# Reading a nanobody interface on a DUF86 protein

The target is a bacterial DUF86 domain-containing protein: MSNRNDKLLLEDILEASSKILDYTVNMNLDSFFNDEKTKDAVARNFEIIGEASNRISESVKKKNQDIDWIRLRGFRNRIVHDYFGVDFTIVWSIIENNLEELNDKVKQILSNFK

The starting binder is a nanobody (VHH): QVQLQESGGGLVQPGGSLRLSCAASGTTFIRGRMGWYRQAPGKERELVASIYGSGSTKYAESVEGRFTISRDNVKNTLYLQMNSLKPEDTAMYYCRDGRSGSWGQGTQVTVSS

Predicted complex (target, then binder):
């Protein structure tokens, strides 16, 4: 049961991260910053990643320490300012530098799941 | 969108070295995931090496320790240093931009005595 729950949570992370990458393909920071619909969809999918990663068992996290699980759990808090809402420069930095590697690592974990 | 041009292939003896280059042009930076792939005649195209936006790298088991992927973000150029080449490394080598999915035209590497 917990093993199956972890698989579903990882699938949620994979789907959400893939959507973000698809939505932002061929964009730069300026085009992203000026696209309110894409920004809302991206922010929503980062929330899904954060929630799913919060629920993943310690067993999976210990086996896959090359993923920064603490940072993933805090995604919403990491990108949200109390006064200004979502900081989309931080969001873009994560997309540009980190998200593809996370997506690939999650694919690898899922390929080995029984 | 992004245009990729490989160079540096050629004929080399077993044990030799080659350095492949992939020049990127167009509107997309090569700051995200990029990779080198290869395809021998009659075989599927396979991943050789990847480099991510963070600078992290991954290698196929068959080339680990012999090949090194790197990039120069100022020149928008991806590199593959290939050392200790073997006949089984003979293939057409392609670079790929992970974000756009674009492929280069390829450069032939032939390892033969």
């Amino acid at each position: 049961m917990s093993n199956r729950n972890d698989k579903l949570l990882l699938e949620d992370i994979l789907e959400a991260s893939s959507k973000i990458l698809d939505y932002t393909v061929n964009m730069n920071l300026d085009s992203f910053f000026n696209d309110e619909k894409t920004k809302d969809a991206v922010a929503r999918n980062f929330e899904i990643i954060g929630e799913a990663s919060n629920r993943i068992s310690e067993s999976v996290k210990k086996k896959n320490q090359d993923i920064d699980w603490i940072r993933l759990r805090g995604f919403r808090n990491r990108i949200v300012h109390d006064y200004f809402g979502v900081d989309f420069t931080i969001v873009w930095s994560i997309i540009e530098n980190n998200l593809e590697e996370l997506n690939d690592k999650v694919k690898q974990i899922l390929s080995n799941f029984k | 969108q992004v245009q990729l041009q490989e160079s540096g292939g050629g004929l080399v003896q077993p044990g030799g070295s080659l350095r492949l280059s992939c020049a990127a042009s167009g509107t997309t930076f090569i700051r995200g995931r990029m990779g080198w792939y290869r395809q021998a005649p009659g075989k599927e195209r396979e991943l050789v090496a990847s480099i991510y936006g963070s600078g992290s790298t991954k290698y196929a088991e068959s080339v680990e320790g012999r090949f090194t992927i790197s990039r120069d973000n100022v020149k928008n150029t991806l590199y593959l240093q290939m050392n200790s080449l073997k006949p089984e490394d003979t293939a057409m080598y392609y670079c790929r931009d992970g974000r756009s999915g674009s492929w280069g035209q390829g450069t032939q590497v032939t390892v033969s005595s």

Residues are numbered sequentially along each chain, not by an antibody scheme. The site combines an acidic helical stretch of the target (E96, N97, E100, E101 and D104) with a neighbouring helix end and loop around T24, V25 and N26. All three of the binder's CDR loops reach it.

The structures and binding outcomes here are computed, not measured. Each mutant is made from, and compared with, the running best, which begins as the starting design.

## 1. S56→G and R99→Y

Binder S56, in CDR2, hydrogen-bonds to target E101. Binder R99, in CDR3, hydrogen-bonds to target T24, including its backbone, and lies against target E100.

The pair is predicted to impair binding, and no reliable pose emerges. Glycine has no hydroxyl to offer, and tyrosine lacks arginine's charge and flexibility. Either loss could matter.

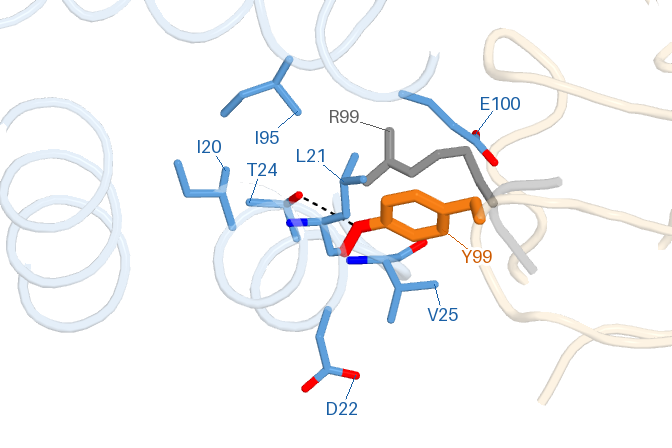
R99→Y near target L21, T24, V25 and E100, with the old side chain gray, the new one orange and target residues blue. Throughout, dashed lines are the polar contacts of just the one model drawn; the discussion ignores those that don't recur across predictions.

## 2. R31→Q and S56→I

In CDR1, binder R31 rests against target E96 and forms a salt bridge with it. Binder S56 supplies the hydrogen bond to target E101.

Binding is predicted to suffer, and the mutant's placement is uncertain. Neutral glutamine cannot form a salt bridge and isoleucine's side chain cannot hydrogen-bond, so both plausibly suit the glutamates less well.

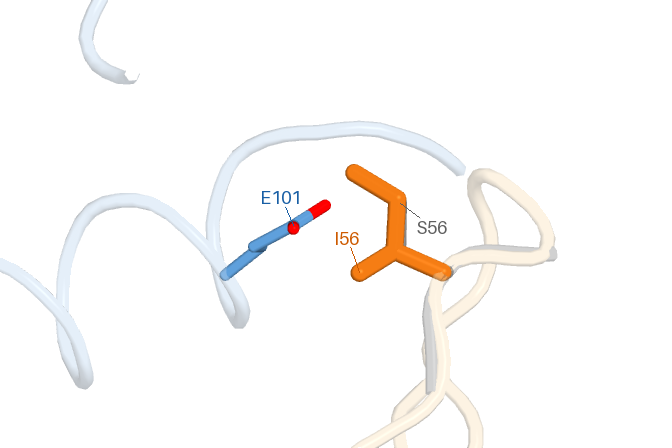
S56→I beside target E101, overlaid on the earlier pose.

## 3. R31→T and R99→Y

Two binder arginines change together: R31, the partner of target E96, and R99, which spans target T24 and E100.

This combination is predicted to impair binding and yields no trustworthy pose. Removing positive charge opposite an acidic surface is a likely cause, though the two effects cannot be separated.

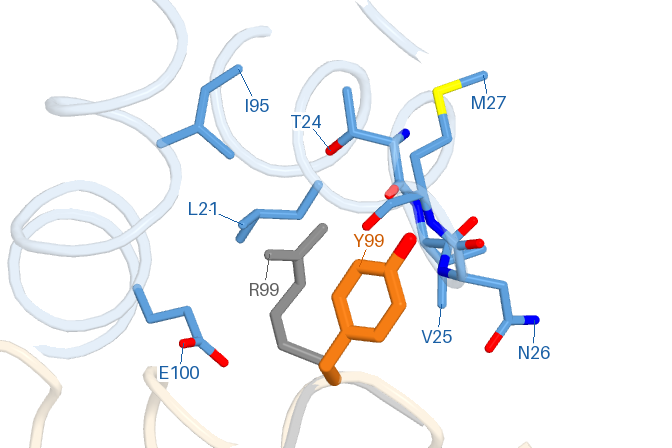
R99→Y near target T24, V25 and E100, overlaid on the earlier pose.

## 4. R33→K and S54→Q

Binder R33, in CDR1, forms a salt bridge with target D104 and meets target E100 through packing and a backbone hydrogen bond. Binder S54, in CDR2, hydrogen-bonds to target E101 and, backbone to backbone, to target N97.

The prediction is impaired binding, with no dependable pose. Lysine keeps the charge but shortens the reach, while glutamine adds bulk close to the target. This mutant alone cannot say which matters.

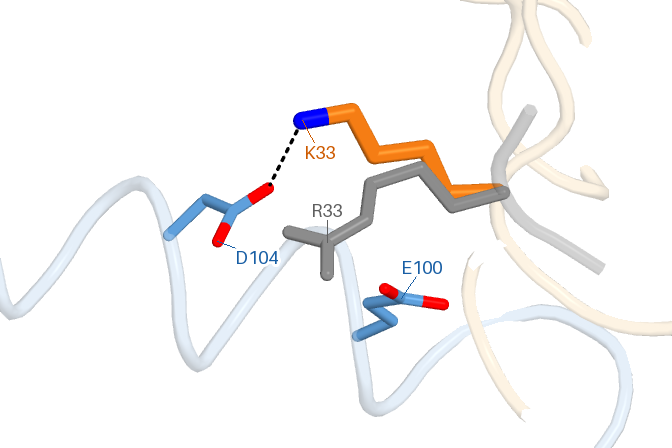
R33→K with target E100 and D104.

## 5. R31→K and S100→H

Binder R31 pairs with target E96, whereas binder S100, in CDR3, only grazes target V25.

Together these mutations are predicted to impair binding, and the pose is unresolved. Since lysine is still positive, arginine's length and broad guanidinium group may matter at position 31, but the histidine could also be responsible.

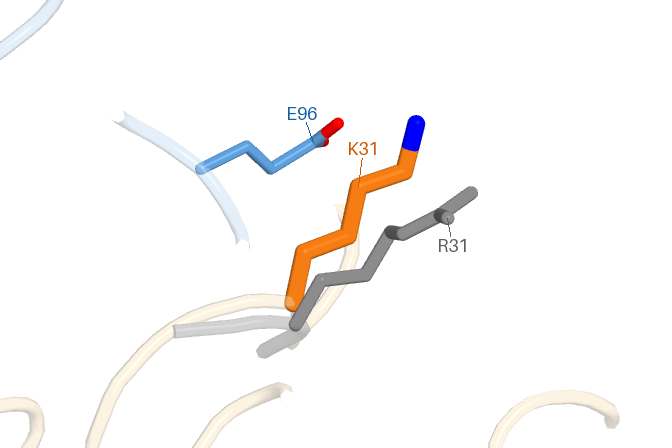
R31→K facing target E96, overlaid on the earlier pose.

## 6. R31→F and K58→R

Binder R31 again gives up its place opposite target E96. Binder K58, in CDR2, has no lasting contact with the target.

Predicted binding falls below that of the starting design, and the binder cannot be placed with confidence. Phenylalanine is the likelier cause, since it sets a nonpolar ring where a salt bridge stood, although it is not tested alone.

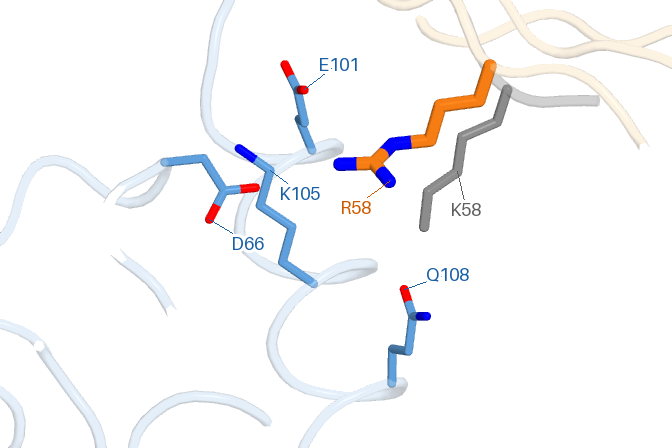
K58→R with target D66, E101, K105 and Q108.

## 7. R33→K

Here the only change is to binder R33, which contacts target E100 and bridges to target D104.

The mutation is predicted to improve binding, and this mutant becomes the running best. K33 retains the old contacts, while binder R99 gains packing against target L21 and a hydrogen bond to its backbone. The slimmer side chain may let the binder settle a little differently. Mutant 4 differs from this one only by S54→Q, which points to that glutamine as its problem.

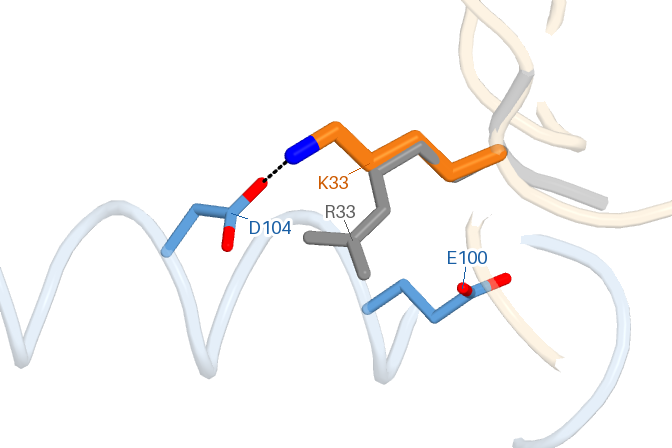
R33→K alongside target E100 and D104.

## 8. T28→D and G53→N

Binder T28, in CDR1, leans on target N26. Binder G53, in CDR2, just brushes target E96 and N97.

The pair is predicted to impair binding severely, leaving no credible pose. Aspartate adds negative charge and asparagine adds a side chain where there was none, but without a pose neither can be blamed.

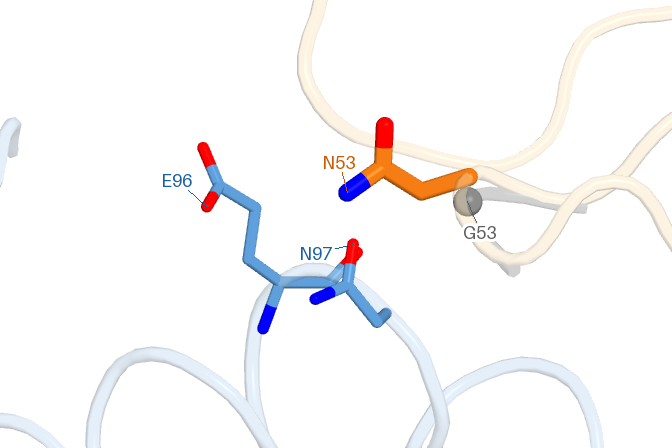
G53→N near target E96 and N97, overlaid on the earlier pose.

## 9. G32→E and S56→T

Binder G32, in CDR1, makes faint contact with target E96 and E100, and binder S56 hydrogen-bonds to target E101.

Predicted binding drops sharply, and the pose becomes unreliable. Threonine keeps a hydroxyl, so suspicion falls mainly on the new glutamate, which could both crowd and repel the target's glutamates.

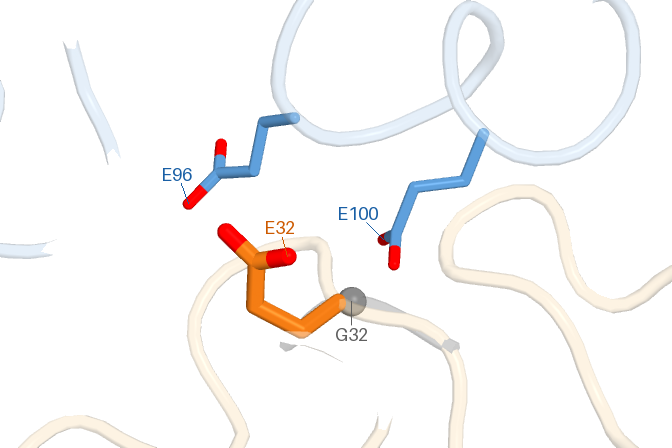
G32→E near target E96 and E100, overlaid on the earlier pose.

## 10. G53→N and S100→H

Binder G53 lightly touches target E96 and N97, while binder S100 now has no consistent target contact.

These mutations are predicted to improve binding, and both join K33 in the running best. N53 hydrogen-bonds to target N97 and the backbone of target E96. H100 lies against target V25 and hydrogen-bonds to its backbone.

CDR1 gains as well: binder F29 meets target N26, and binder I30 contacts target W92 and forms a backbone-to-backbone hydrogen bond with target M27. Binder S54 loses its backbone bond to target N97.

Larger polar side chains seem to fill underused space, though the credit cannot be divided. Each also appeared in a poorer mutant (5 or 8), so context matters.

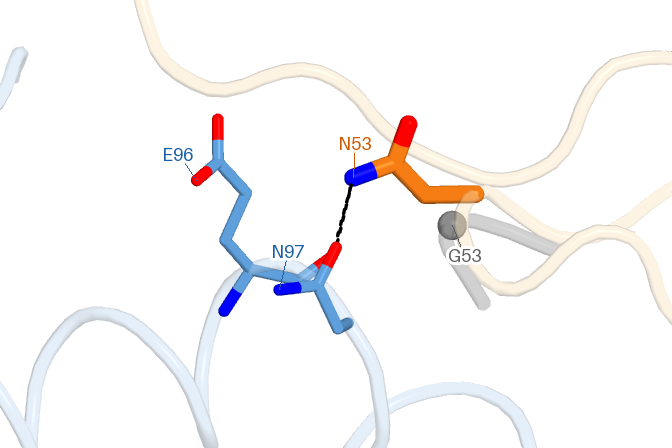
G53→N with target E96 and N97.

## 11. T28→D and F29→S

At this stage binder T28 only skims target N28, and its CDR1 neighbour F29 rests on target N26.

A large impairment of binding is predicted. Neither new residue holds a target contact, and binder R99 loses its hydrogen bond to the backbone of target L21. Removing the aromatic ring may deprive CDR1 of support, though the aspartate could contribute.

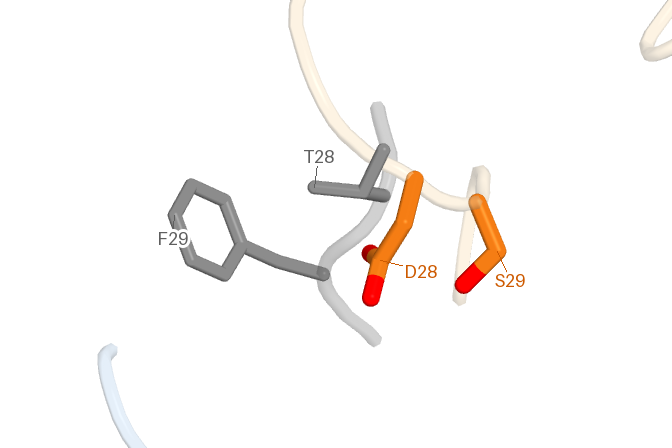
F29→S and T28→D, with the old binder overlaid on the new pose and no target residue near enough to draw.

## 12. R31→Y and R99→V

Binder R31 holds the salt bridge to target E96. Binder R99 now stretches across target L21, V25 and E100, hydrogen-bonding to target T24 and the L21 backbone.

Replacing both is predicted to impair binding greatly, and no convincing pose remains. Tyrosine lacks the charge, and valine has neither the reach nor the side-chain donors, which probably undermines both parts of the site.

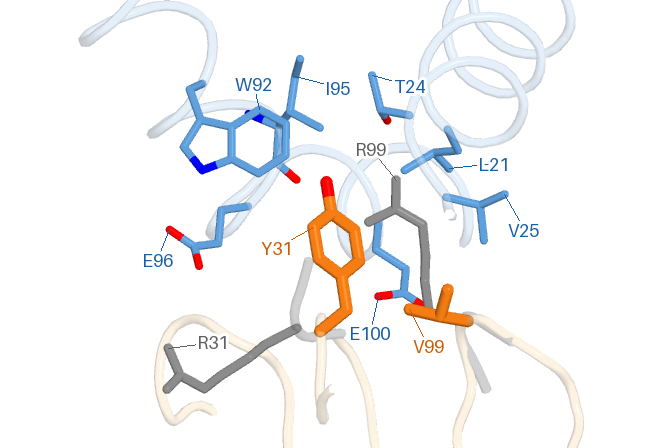
R99→V and R31→Y near target L21, T24, V25, E96 and E100, overlaid on the earlier pose.

## 13. S56→H and H100→M

Binder S56 hydrogen-bonds to target E101, and binder H100 engages target V25 through packing and a bond to its backbone.

Predicted binding is strongly impaired. H56 keeps the bond to target E101 and adds packing, but M100 contacts target N26 instead of V25. Binder R31 and R99 gain bonds to the backbones of target M27 and T24, respectively. However, binder F29 leaves target N26, and binder I30 loses target V25 and M27. Methionine may displace CDR1, although a role for H56 cannot be excluded.

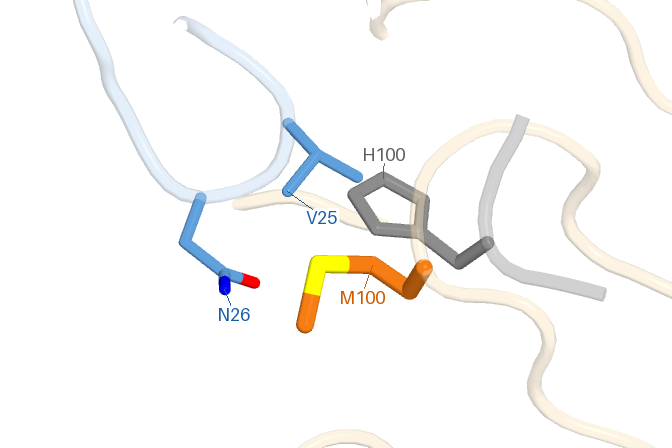
H100→M with target V25 and N26.

## 14. T28→D and G98→M

Both binder residues are peripheral: T28 grazes target N28, and G98, in CDR3, grazes target E100.

This pair is predicted to improve binding greatly, and both mutations enter the running best. D28 still only brushes target N28 and M98 has no persistent target contact, so the contacts do not explain the gain. An effect on loop shape is conceivable. Evidently D28 can be accommodated, which makes F29→S the stronger suspect in mutant 11.

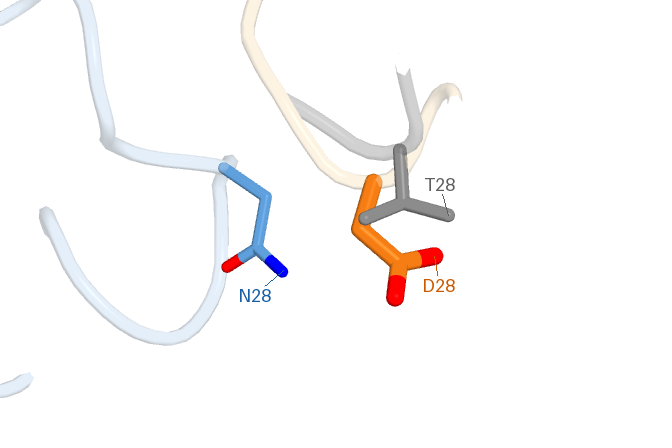
T28→D beside target N28.

## 15. Y52→S

Binder Y52, in CDR2, lies across target E100, E101 and D104 and hydrogen-bonds to D104.

On its own, this mutation is predicted to impair binding severely, and the pose is no longer well defined. Serine keeps a hydroxyl, but is probably too short to reach target D104 or cover the helix as the ring does.

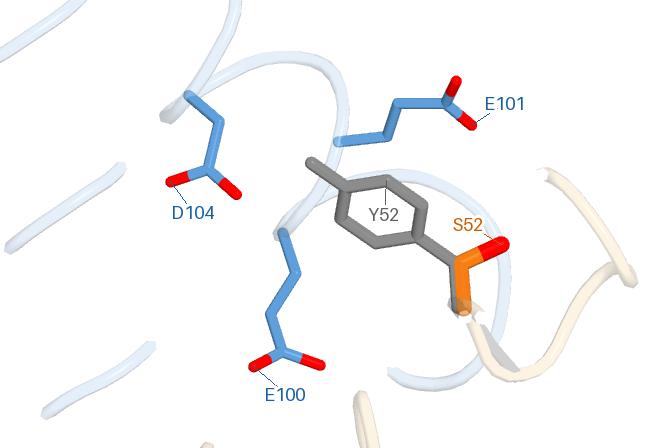
Y52→S facing target E100, E101 and D104, overlaid on the earlier pose.

## 16. F29→Q and S56→N

Binder F29 sits against target N26, and binder S56 hydrogen-bonds to target E101.

The mutant is predicted to bind far less well. N56 preserves the bond to target E101 and adds packing, but Q29 finds no stable contact. Binder I30 also loses target V25 and W92 and its backbone bond to target M27. As in mutant 11, the phenylalanine may be needed to seat CDR1, though neither mutant isolates it.

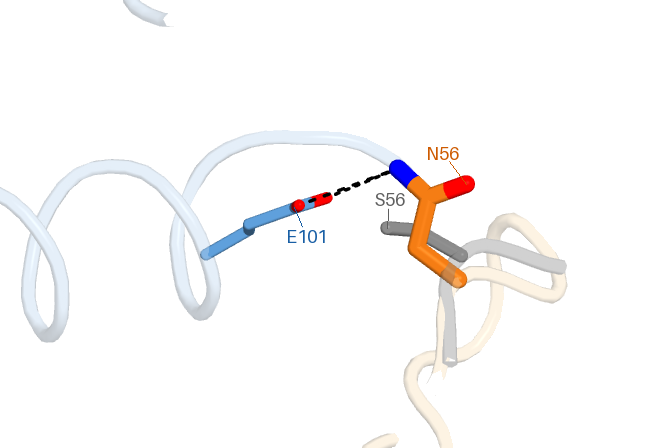
S56→N beside target E101.

## What this target wants from a binder

The overall best is mutant 14, carrying T28→D, R33→K, G53→N, G98→M and S100→H. It has a confidently modelled interface and is predicted to bind far better than the starting design.

Its sequence is: QVQLQESGGGLVQPGGSLRLSCAASGTDFIRGKMGWYRQAPGKERELVASIYNSGSTKYAESVEGRFTISRDNVKNTLYLQMNSLKPEDTAMYYCRDMRHGSWGQGTQVTVSS

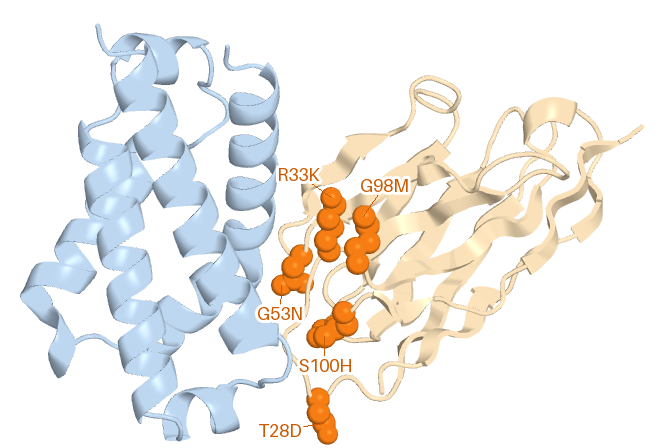
The final complex, with the target pale blue, the binder pale orange and side chains that differ from the start as orange spheres.

Along the acidic helix, the predictions favor positive charges and hydrogen-bond donors. Binder R31 pairs with target E96, K33 with target D104, N53 with target E96 and N97, and S56 with target E101, while the aromatic Y52 covers target E100, E101 and D104. Single mutations support only lysine over arginine at 33 and tyrosine over serine at 52; the other preferences are inferred from pairs and contacts.

Around the target's loop, the predictions favor packing combined with hydrogen bonds to the target backbone. Binder F29 rests on target N26, and hydrophobic I30 nestles against target V25, W92, I95 and E96. The long R99 reaches target L21 and T24, and the polar ring of H100 meets target V25. Binder D28 and M98 are worth keeping together, although their benefit is unexplained.

The predictions argue against shrinking binder Y52 or putting glutamine at 54. More tentatively, they discourage replacing binder F29, R31, R99 or H100, or adding an acid at 32. Bulkier residues at 56 can keep the bond to target E101, but none appears in an improved mutant.